Substitutions in a nanobody directed at an inhibitor of cysteine peptidase

The target was the inhibitor of cysteine peptidase from Pseudomonadota.

Target sequence: MSDRVVTRNDQGRTITVQTGDAIVLRIEENLSTGYNWDIAAESGPVLALQHSEHVAATGGLMGCSGMRLLHFVAQAPGSQPIRLQLRRPWDPPNQAIDQFSVTVVVN

Starting nanobody, numbered sequentially along the chain: QVQLQESGGGLVQAGGSLRLSCTYSGQIFSDSILGWFRQAPGKERETVATILYADGGTQYADAVKGRFTISRDNAKDTVYLEMNSLKPEDTAVYYCASIRITGIGYSFVNWGQGTQVTVSS

Structure prediction before any mutation:
Amino acid sequence: MSDRVVTRNDQGRTITVQTGDAIVLRIEENLSTGYNWDIAAESGPVLALQHSEHVAATGGLMGCSGMRLLHFVAQAPGSQPIRLQLRRPWDPPNQAIDQFSVTVVVN
Amino acid sequence: QVQLQESGGGLVQAGGSLRLSCTYSGQIFSDSILGWFRQAPGKERETVATILYADGGTQYADAVKGRFTISRDNAKDTVYLEMNSLKPEDTAVYYCASIRITGIGYSFVNWGQGTQVTVSS
Repeated sequence: MSDRVVTRNDQGRTITVQTGDAIVLRIEENLSTGYNWDIAAESGPVLALQHSEHVAATGGLMGCSGMRLLHFVAQAPGSQPIRLQLRRPWDPPNQAIDQFSVTVVVN
Repeated sequence: QVQLQESGGGLVQAGGSLRLSCTYSGQIFSDSILGWFRQAPGKERETVATILYADGGTQYADAVKGRFTISRDNAKDTVYLEMNSLKPEDTAVYYCASIRITGIGYSFVNWGQGTQVTVSS
């Protein structure tokens, strides 16, 4: 059992992990703008989303970008995408300004 | 649930200044944003300024940068909007809001009732 870190550099790629592995997706956001990396209520047989958290930038400077951390467990063999949109909660649903995706293959 | 009440709106001459206040009650979480928004007749509601509850980080719409300042006084559970060098285009209903961001599709937005600002030439 190991941790796999997924970042912006993995955009559009397929990553392979083993059943039981933890996956941590780390992606930059500036929460003061309201734009946050949001995942729709994700339910699927292969990956379990454990939680989402925002971590302030190292150094603690006001107004700096921080990190969105999404924690998954690979719970069953199969293939499942992780898809995120960068959007503000008060905008209409179709106003995302960026998107991110990876496909996770679990053996 | 957060409840919010705006005050301080009114009629002001172009070039003038006005200070809006928003008092809030209820639990504010560390992942919350407080903000001022506005809606002019016939337009969509737009962001004016936001402030992160946890660290005080701010953002401003381009149209108000250098003229408006958002601030907060946590001892009084109040967020402010100082508006200077007002223009007729600033005429709108101004809303205060509290936004809790979860990152899992369940963000919560609580709106105040709004306060009218009218800038005459």

All structures and binding effects described here were inferred by computation, and none was measured.

1. The first mutant changed the nanobody's L to I at position 52, G to D at 57 and G to K at 105, and was a poorer predicted binder than the starting sequence. In CDR2, I52 still lay against target L31 and S32, while D57 gained hydrogen bonds to target S32 and the C64 backbone. In CDR3, K105 kept its backbone bonds and reached target A40, but neighbouring I104 lost its backbone bond to target D38. That loss may have outweighed the gains, although no substitution was isolated.

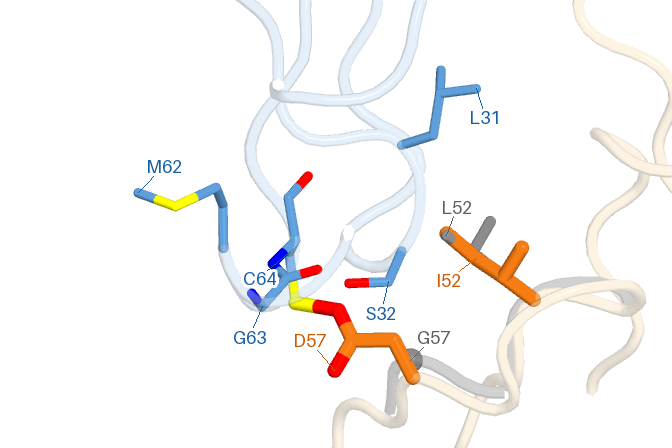
G to D at 57 and L to I at 52, with old side chains gray, new ones orange, and target L31, S32, M62, G63 and C64 blue. The close-ups each come from a single predicted structure, whose polar contacts are dashed; the discussion ignores those that don't recur across predictions.

2. Substituting L to I at position 52, I to F at 99 and G to E at 103 in the starting sequence was predicted to diminish binding greatly. The mutant could not be placed reliably on the target. Originally, I99 had rested on target P89 and W90, and G103 had bonded backbone to backbone with target I39, so added bulk at either site may have disturbed the fit.

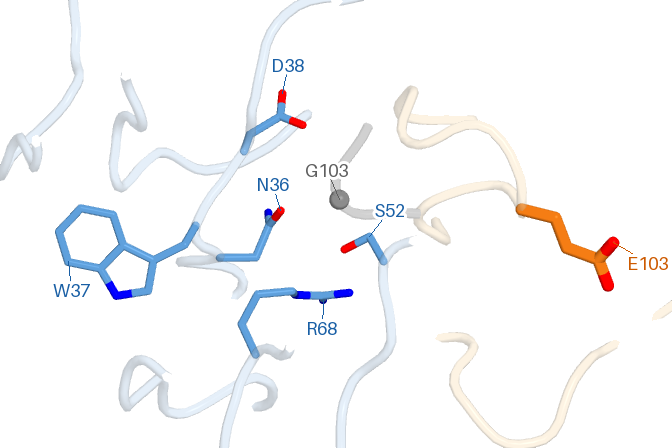
G to E at 103, overlaid on the parent pose, with target N36, W37, D38, S52 and R68.

3. With I to L at position 101 alone, the modelled interaction got stronger, and this mutant became the parent sequence. Leucine kept the packing against target L31, G34, N36 and P89 and added a backbone hydrogen bond to target R68. The binder's T102 backbone gained bonds to target S52 and R68, and its D55 bonded to the target's G63 backbone, while binder T50 and Q59 lost their bonds to target S32. Moving the side-chain branch away from the backbone probably let CDR3 settle more favorably.

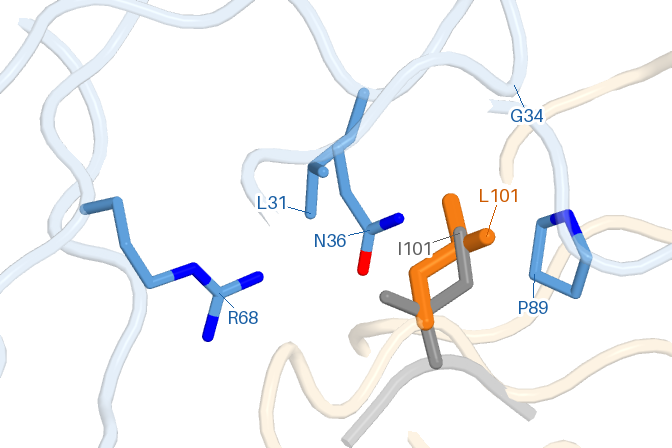
I to L at 101, among target L31, G34, N36, R68 and P89.

4. A mutant carrying D to S at position 31, D to N at 55 and G to M at 56 was far inferior by the score, and its binding mode was uncertain. In the parent sequence, D31 and G56 only grazed target L31 and M62, respectively, whereas D55 lay against M62 and bonded to the target's G63 backbone. Removing that charge or the adjacent flexible glycine may have unsettled CDR2.

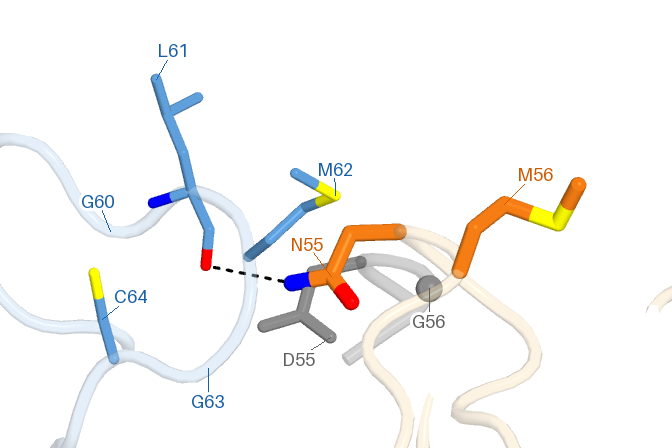
D to N at 55 and G to M at 56, beside target G60 to C64.

5. Changing L to G at position 52, R to S at 100 and L to V at 101 gave a much poorer predicted binder, with no dependable placement. Binder R100 had scarcely met target P89, but both leucines had leaned on target L31. Loss of their hydrophobic surface was a plausible cause, though the substitutions were not separated.

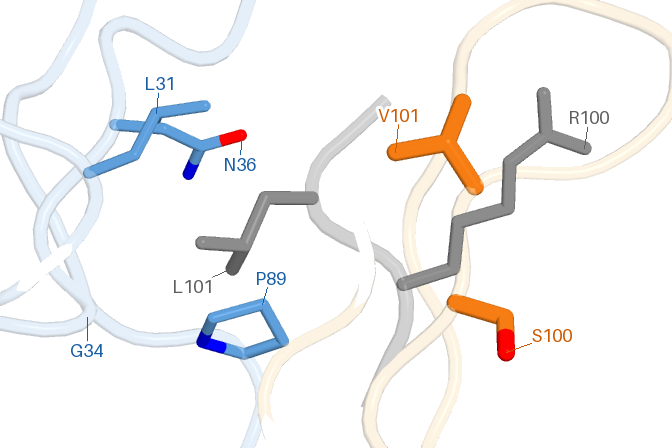
L to V at 101 and R to S at 100, overlaid on the parent pose, with target L31, G34, N36 and P89.

6. The combination of D to G at position 55, I to T at 99 and L to I at 101 was expected to be a weaker binder than the parent sequence. G55 gave up the contacts with target M62 and G63, and I101 those with target G34 and R68. T99 still met target P89 and W90, but offered these rings a more polar surface. Gains elsewhere, including a restored bond from binder T50 to target S32, apparently did not compensate.

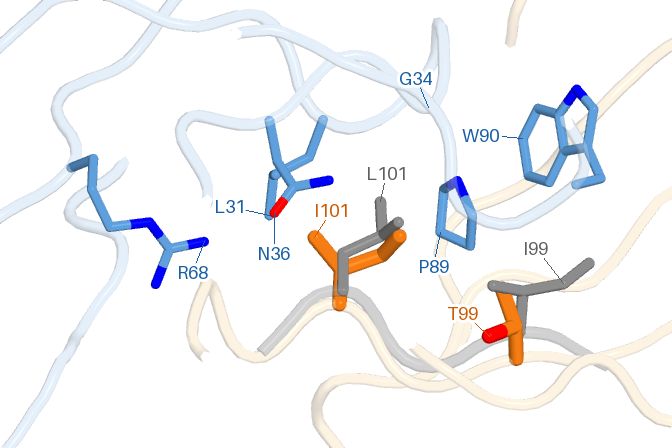
L to I at 101 and I to T at 99, with target L31, G34, N36, R68, P89 and W90.

7. When I to V at position 99 was paired with L to Y at 101, the modelled interaction got much weaker, and no trustworthy complex emerged. Valine merely trimmed the side chain facing target P89 and W90, whereas tyrosine put a large ring where leucine had fitted among target L31, G34, N36 and P89. Crowding at 101 seemed the likelier cause, but this pair alone could not establish it.

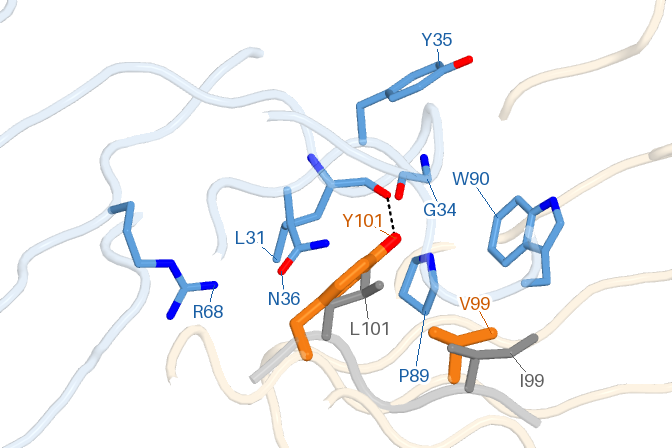
L to Y at 101 and I to V at 99, with target L31, G34, Y35, N36, R68, P89 and W90.

8. The single substitution of I to Q at position 33, in CDR1, was predicted to diminish binding sharply. Isoleucine had packed against target S32, G34 and W90, while the mutant had no well-defined position on the target. A polar amide was probably a poor replacement for hydrocarbon beside the tryptophan ring, since burying an amide is costly without hydrogen-bond partners.

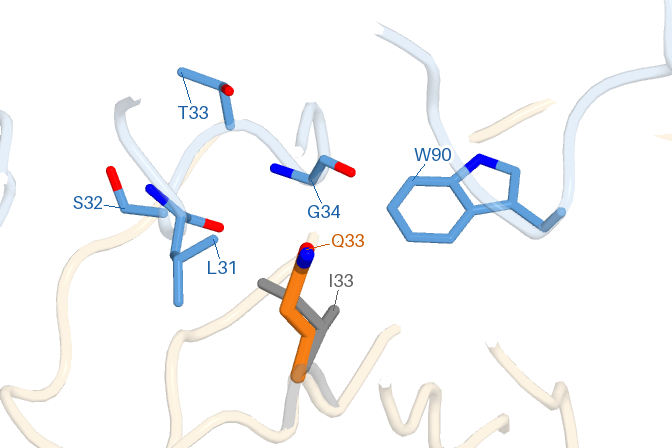
I to Q at 33, overlaid on the parent pose, with target L31 to G34 and W90.

9. Together, L to F at position 101 and G to A at 103 were far inferior by the score and left the binding mode unresolved. In the parent sequence, the G103 backbone bonded to target N36 and I39, a close approach that might not admit even a methyl group. Phenylalanine could equally have overfilled the site that held L101.

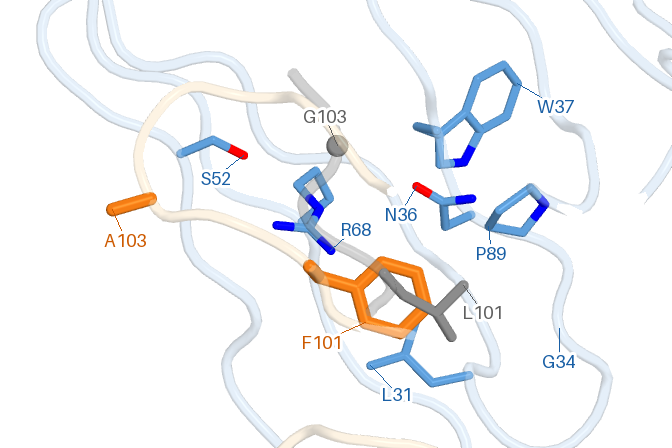
L to F at 101 and G to A at 103, with target L31, G34, N36, W37, S52, R68 and P89.

10. The mutant with D to S at position 31 and G to Q at 103 was expected to be a much weaker binder. Its contacts could not be assigned with confidence. Because binder D31 had only brushed target L31, disruption of the G103 backbone bonds to target N36 and I39 was the more natural explanation, although S31 was never tested alone.

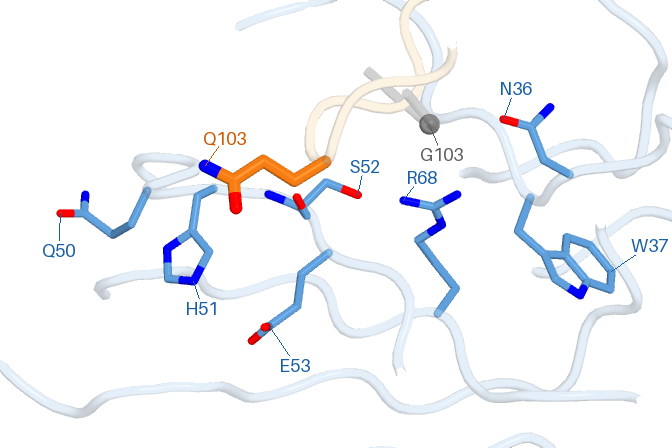
G to Q at 103, overlaid on the parent pose, with target N36, W37, Q50 to E53 and R68.

11. Substituting G to F at position 57, L to I at 101 and T to R at 102 produced a far poorer predicted binder. F57 gained packing against target S32, M62 and G63, but I101 lacked the bond to target R68, and R102 only skimmed target S52 and R68, where threonine's backbone had bonded. Binder D55 and G103 also lost their bonds to target G63 and N36, respectively, and binder L52 left target L31. The added packing seemingly could not replace this hydrogen-bond network.

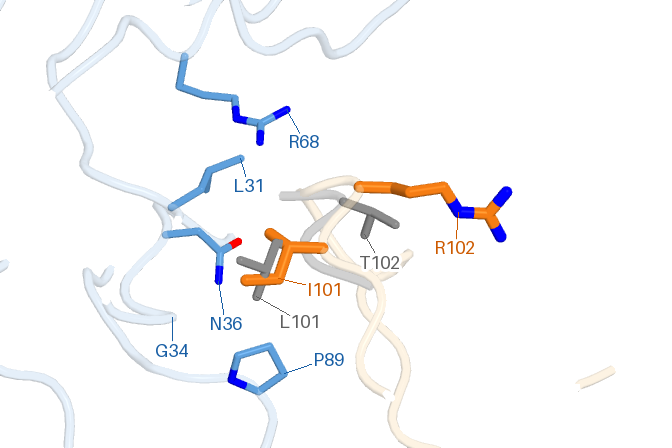
L to I at 101 and T to R at 102, with target L31, G34, N36, R68 and P89.

12. Combining G to N at position 57 with I to V at 99 was predicted to boost binding, and both were carried into the parent sequence. N57 rested against target S32, which glycine had hardly reached, and V99 retained contact with target P89 and W90. Binder V109 and W111 now met W90 too, and binder I104 reached target L49, although G105 lost its backbone bond to target D38. The smaller valine may have let its neighbours close around the tryptophan, but the gain could have come from either substitution.

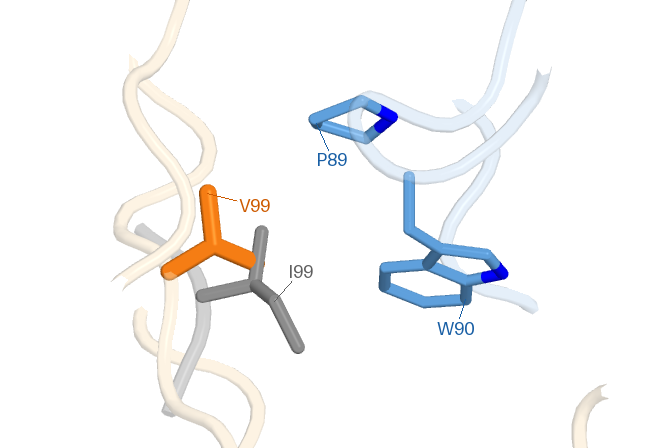
I to V at 99, beside target P89 and W90.

13. A mutant with I to L at position 104, Y to G at 106 and V to D at 109 was superior by the score and became the parent sequence. L104 kept contact with target S52 but not L49. Binder Y106 had only grazed target R87, V109 had lain against target P89 and W90, and neither replacement made a persistent contact. Binder I33 gained packing against target G34, while S107 and W111 lost theirs against target P89 and W90, respectively. These changes, mostly losses, did not explain the improvement.

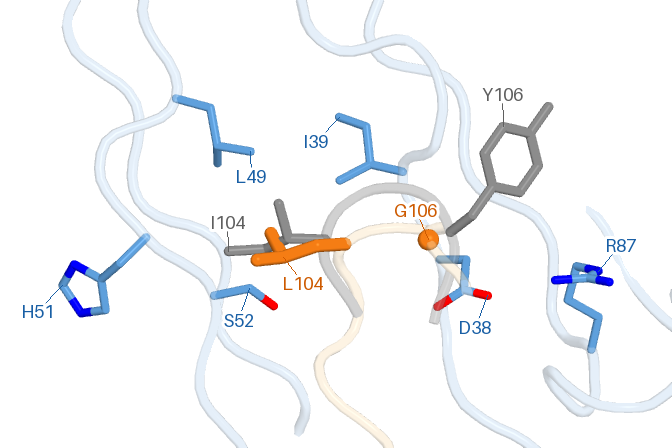
I to L at 104 and Y to G at 106, with target D38, I39, L49, H51, S52 and R87.

14. With L to Y at position 101 as the only substitution, the modelled interaction got far weaker, and the nanobody had no reliable placement. This isolated a change that mutant 7 had made in combination. The site bounded by target L31, G34, N36 and P89 appeared to suit leucine's shape but not an aromatic ring, consistent also with phenylalanine in mutant 9.

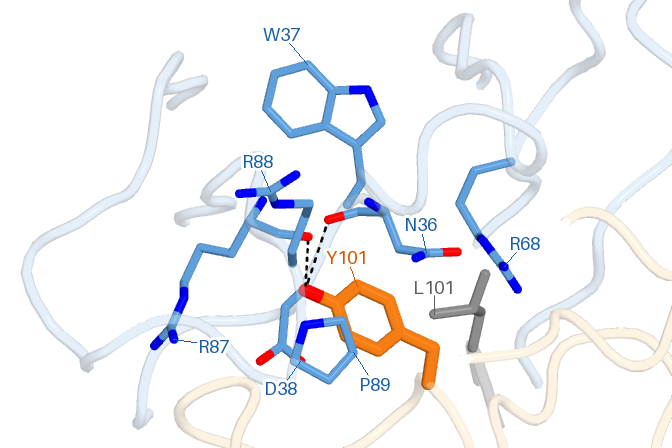
L to Y at 101, with target N36 to D38, R68 and R87 to P89.

15. Changing V to T at position 99 and T to Y at 102 was predicted to diminish binding severely, and no credible complex was obtained. Threonine resembles valine in size but would bring a hydroxyl to target P89 and W90. Tyrosine might have displaced the binder backbone from target S52 and R68. Either effect could have contributed.

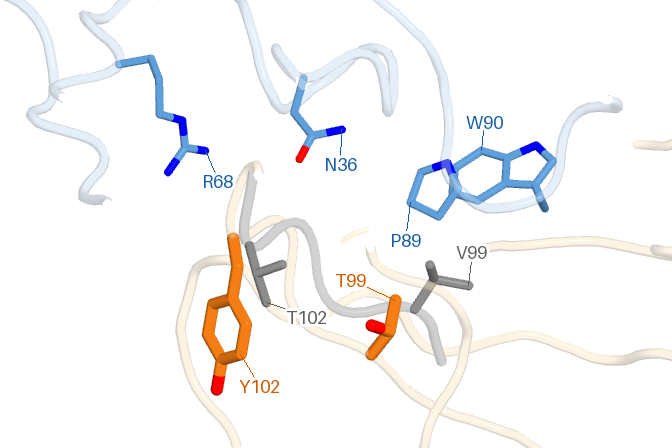
T to Y at 102 and V to T at 99, with target N36, R68, P89 and W90.

16. The pairing of L to I at position 101 with G to R at 103 gave a much poorer predicted binder whose orientation was uncertain. I101 had lacked the bond to target R68 wherever its contacts could be read, and arginine added a long side chain where glycine had approached target N36 and I39. Both may have loosened CDR3.

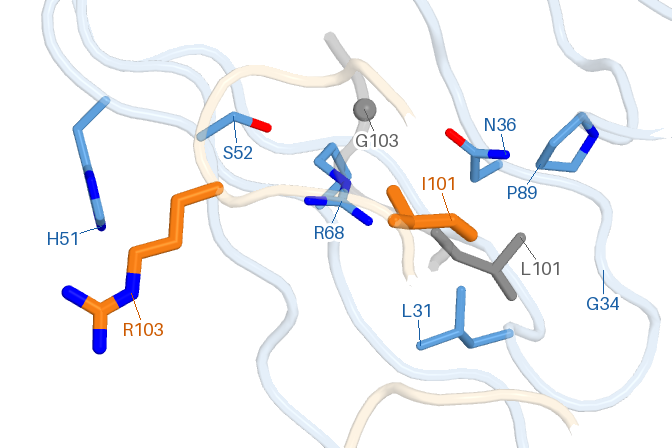
L to I at 101 and G to R at 103, with target L31, G34, N36, H51, S52, R68 and P89.

17. On its own, G to R at position 103 was far inferior by the score. Arginine packed against target D38 and P89 and formed a salt bridge with D38, but lay near the like charge of target R87. Glycine's backbone bonds to target N36 and I39 disappeared, as did the bond from binder T102 to target S52. Since mutants with E, A or Q here also fared badly, the position probably needed glycine's small size or flexibility.

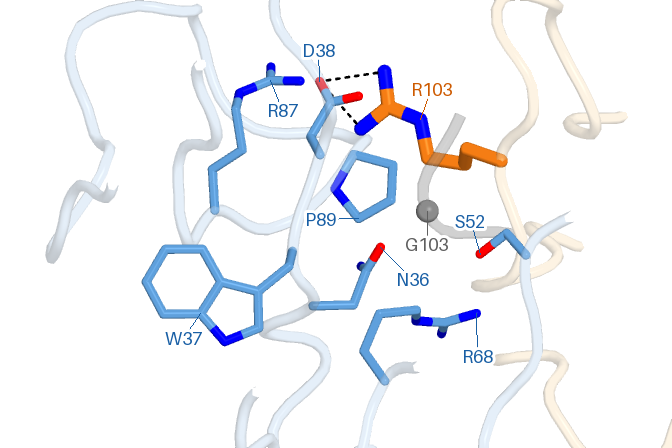
G to R at 103, with target N36, W37, D38, S52, R68, R87 and P89.

The best design overall was mutant 13, a far better predicted binder than the starting nanobody. It carried G to N at position 57, I to V at 99, I to L at 101 and 104, Y to G at 106 and V to D at 109.

Final sequence: QVQLQESGGGLVQAGGSLRLSCTYSGQIFSDSILGWFRQAPGKERETVATILYADGNTQYADAVKGRFTISRDNAKDTVYLEMNSLKPEDTAVYYCASVRLTGLGGSFDNWGQGTQVTVSS

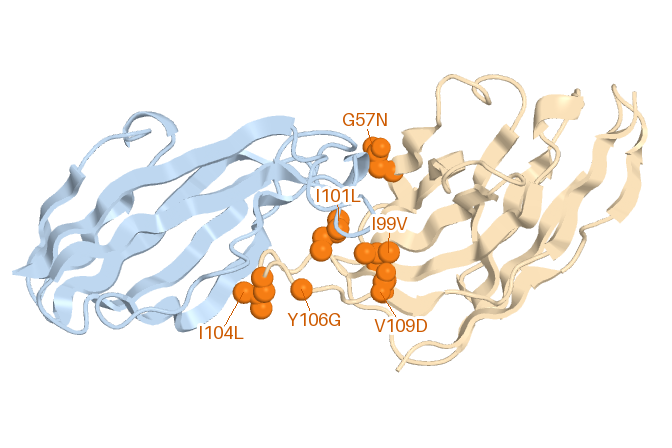
The final complex, with the target pale blue, the binder pale orange and side chains that differ from the start as orange spheres.

Taken together, the predictions favored a CDR3 whose backbone at positions 101 to 103 bonded to target N36, I39, S52 and R68. Leucine was preferred at 101, against target L31, G34, N36 and P89, and glycine at 103. Threonine at 102 was also favored, though its replacements were tested only in combination. Around target W90, the preferred binder offered nonpolar I33, F37 and V99, supported by packing from T50 and a hydrogen bond from T47. In CDR2, L52, N57 and Q59 covered target L31 to T33. The individual contributions of binder N57, V99, L104, G106 and D109 remained unresolved.

The predictions most clearly disfavored tyrosine or isoleucine at 101, arginine at 103 and glutamine at 33. Combined substitutions also argued against other aromatic or beta-branched residues at 101, any side chain at 103, bulk at 102 and threonine at 99. New side-chain contacts, even a salt bridge, were not predicted to compensate for disturbing the backbone bonds of binder positions 101 to 103.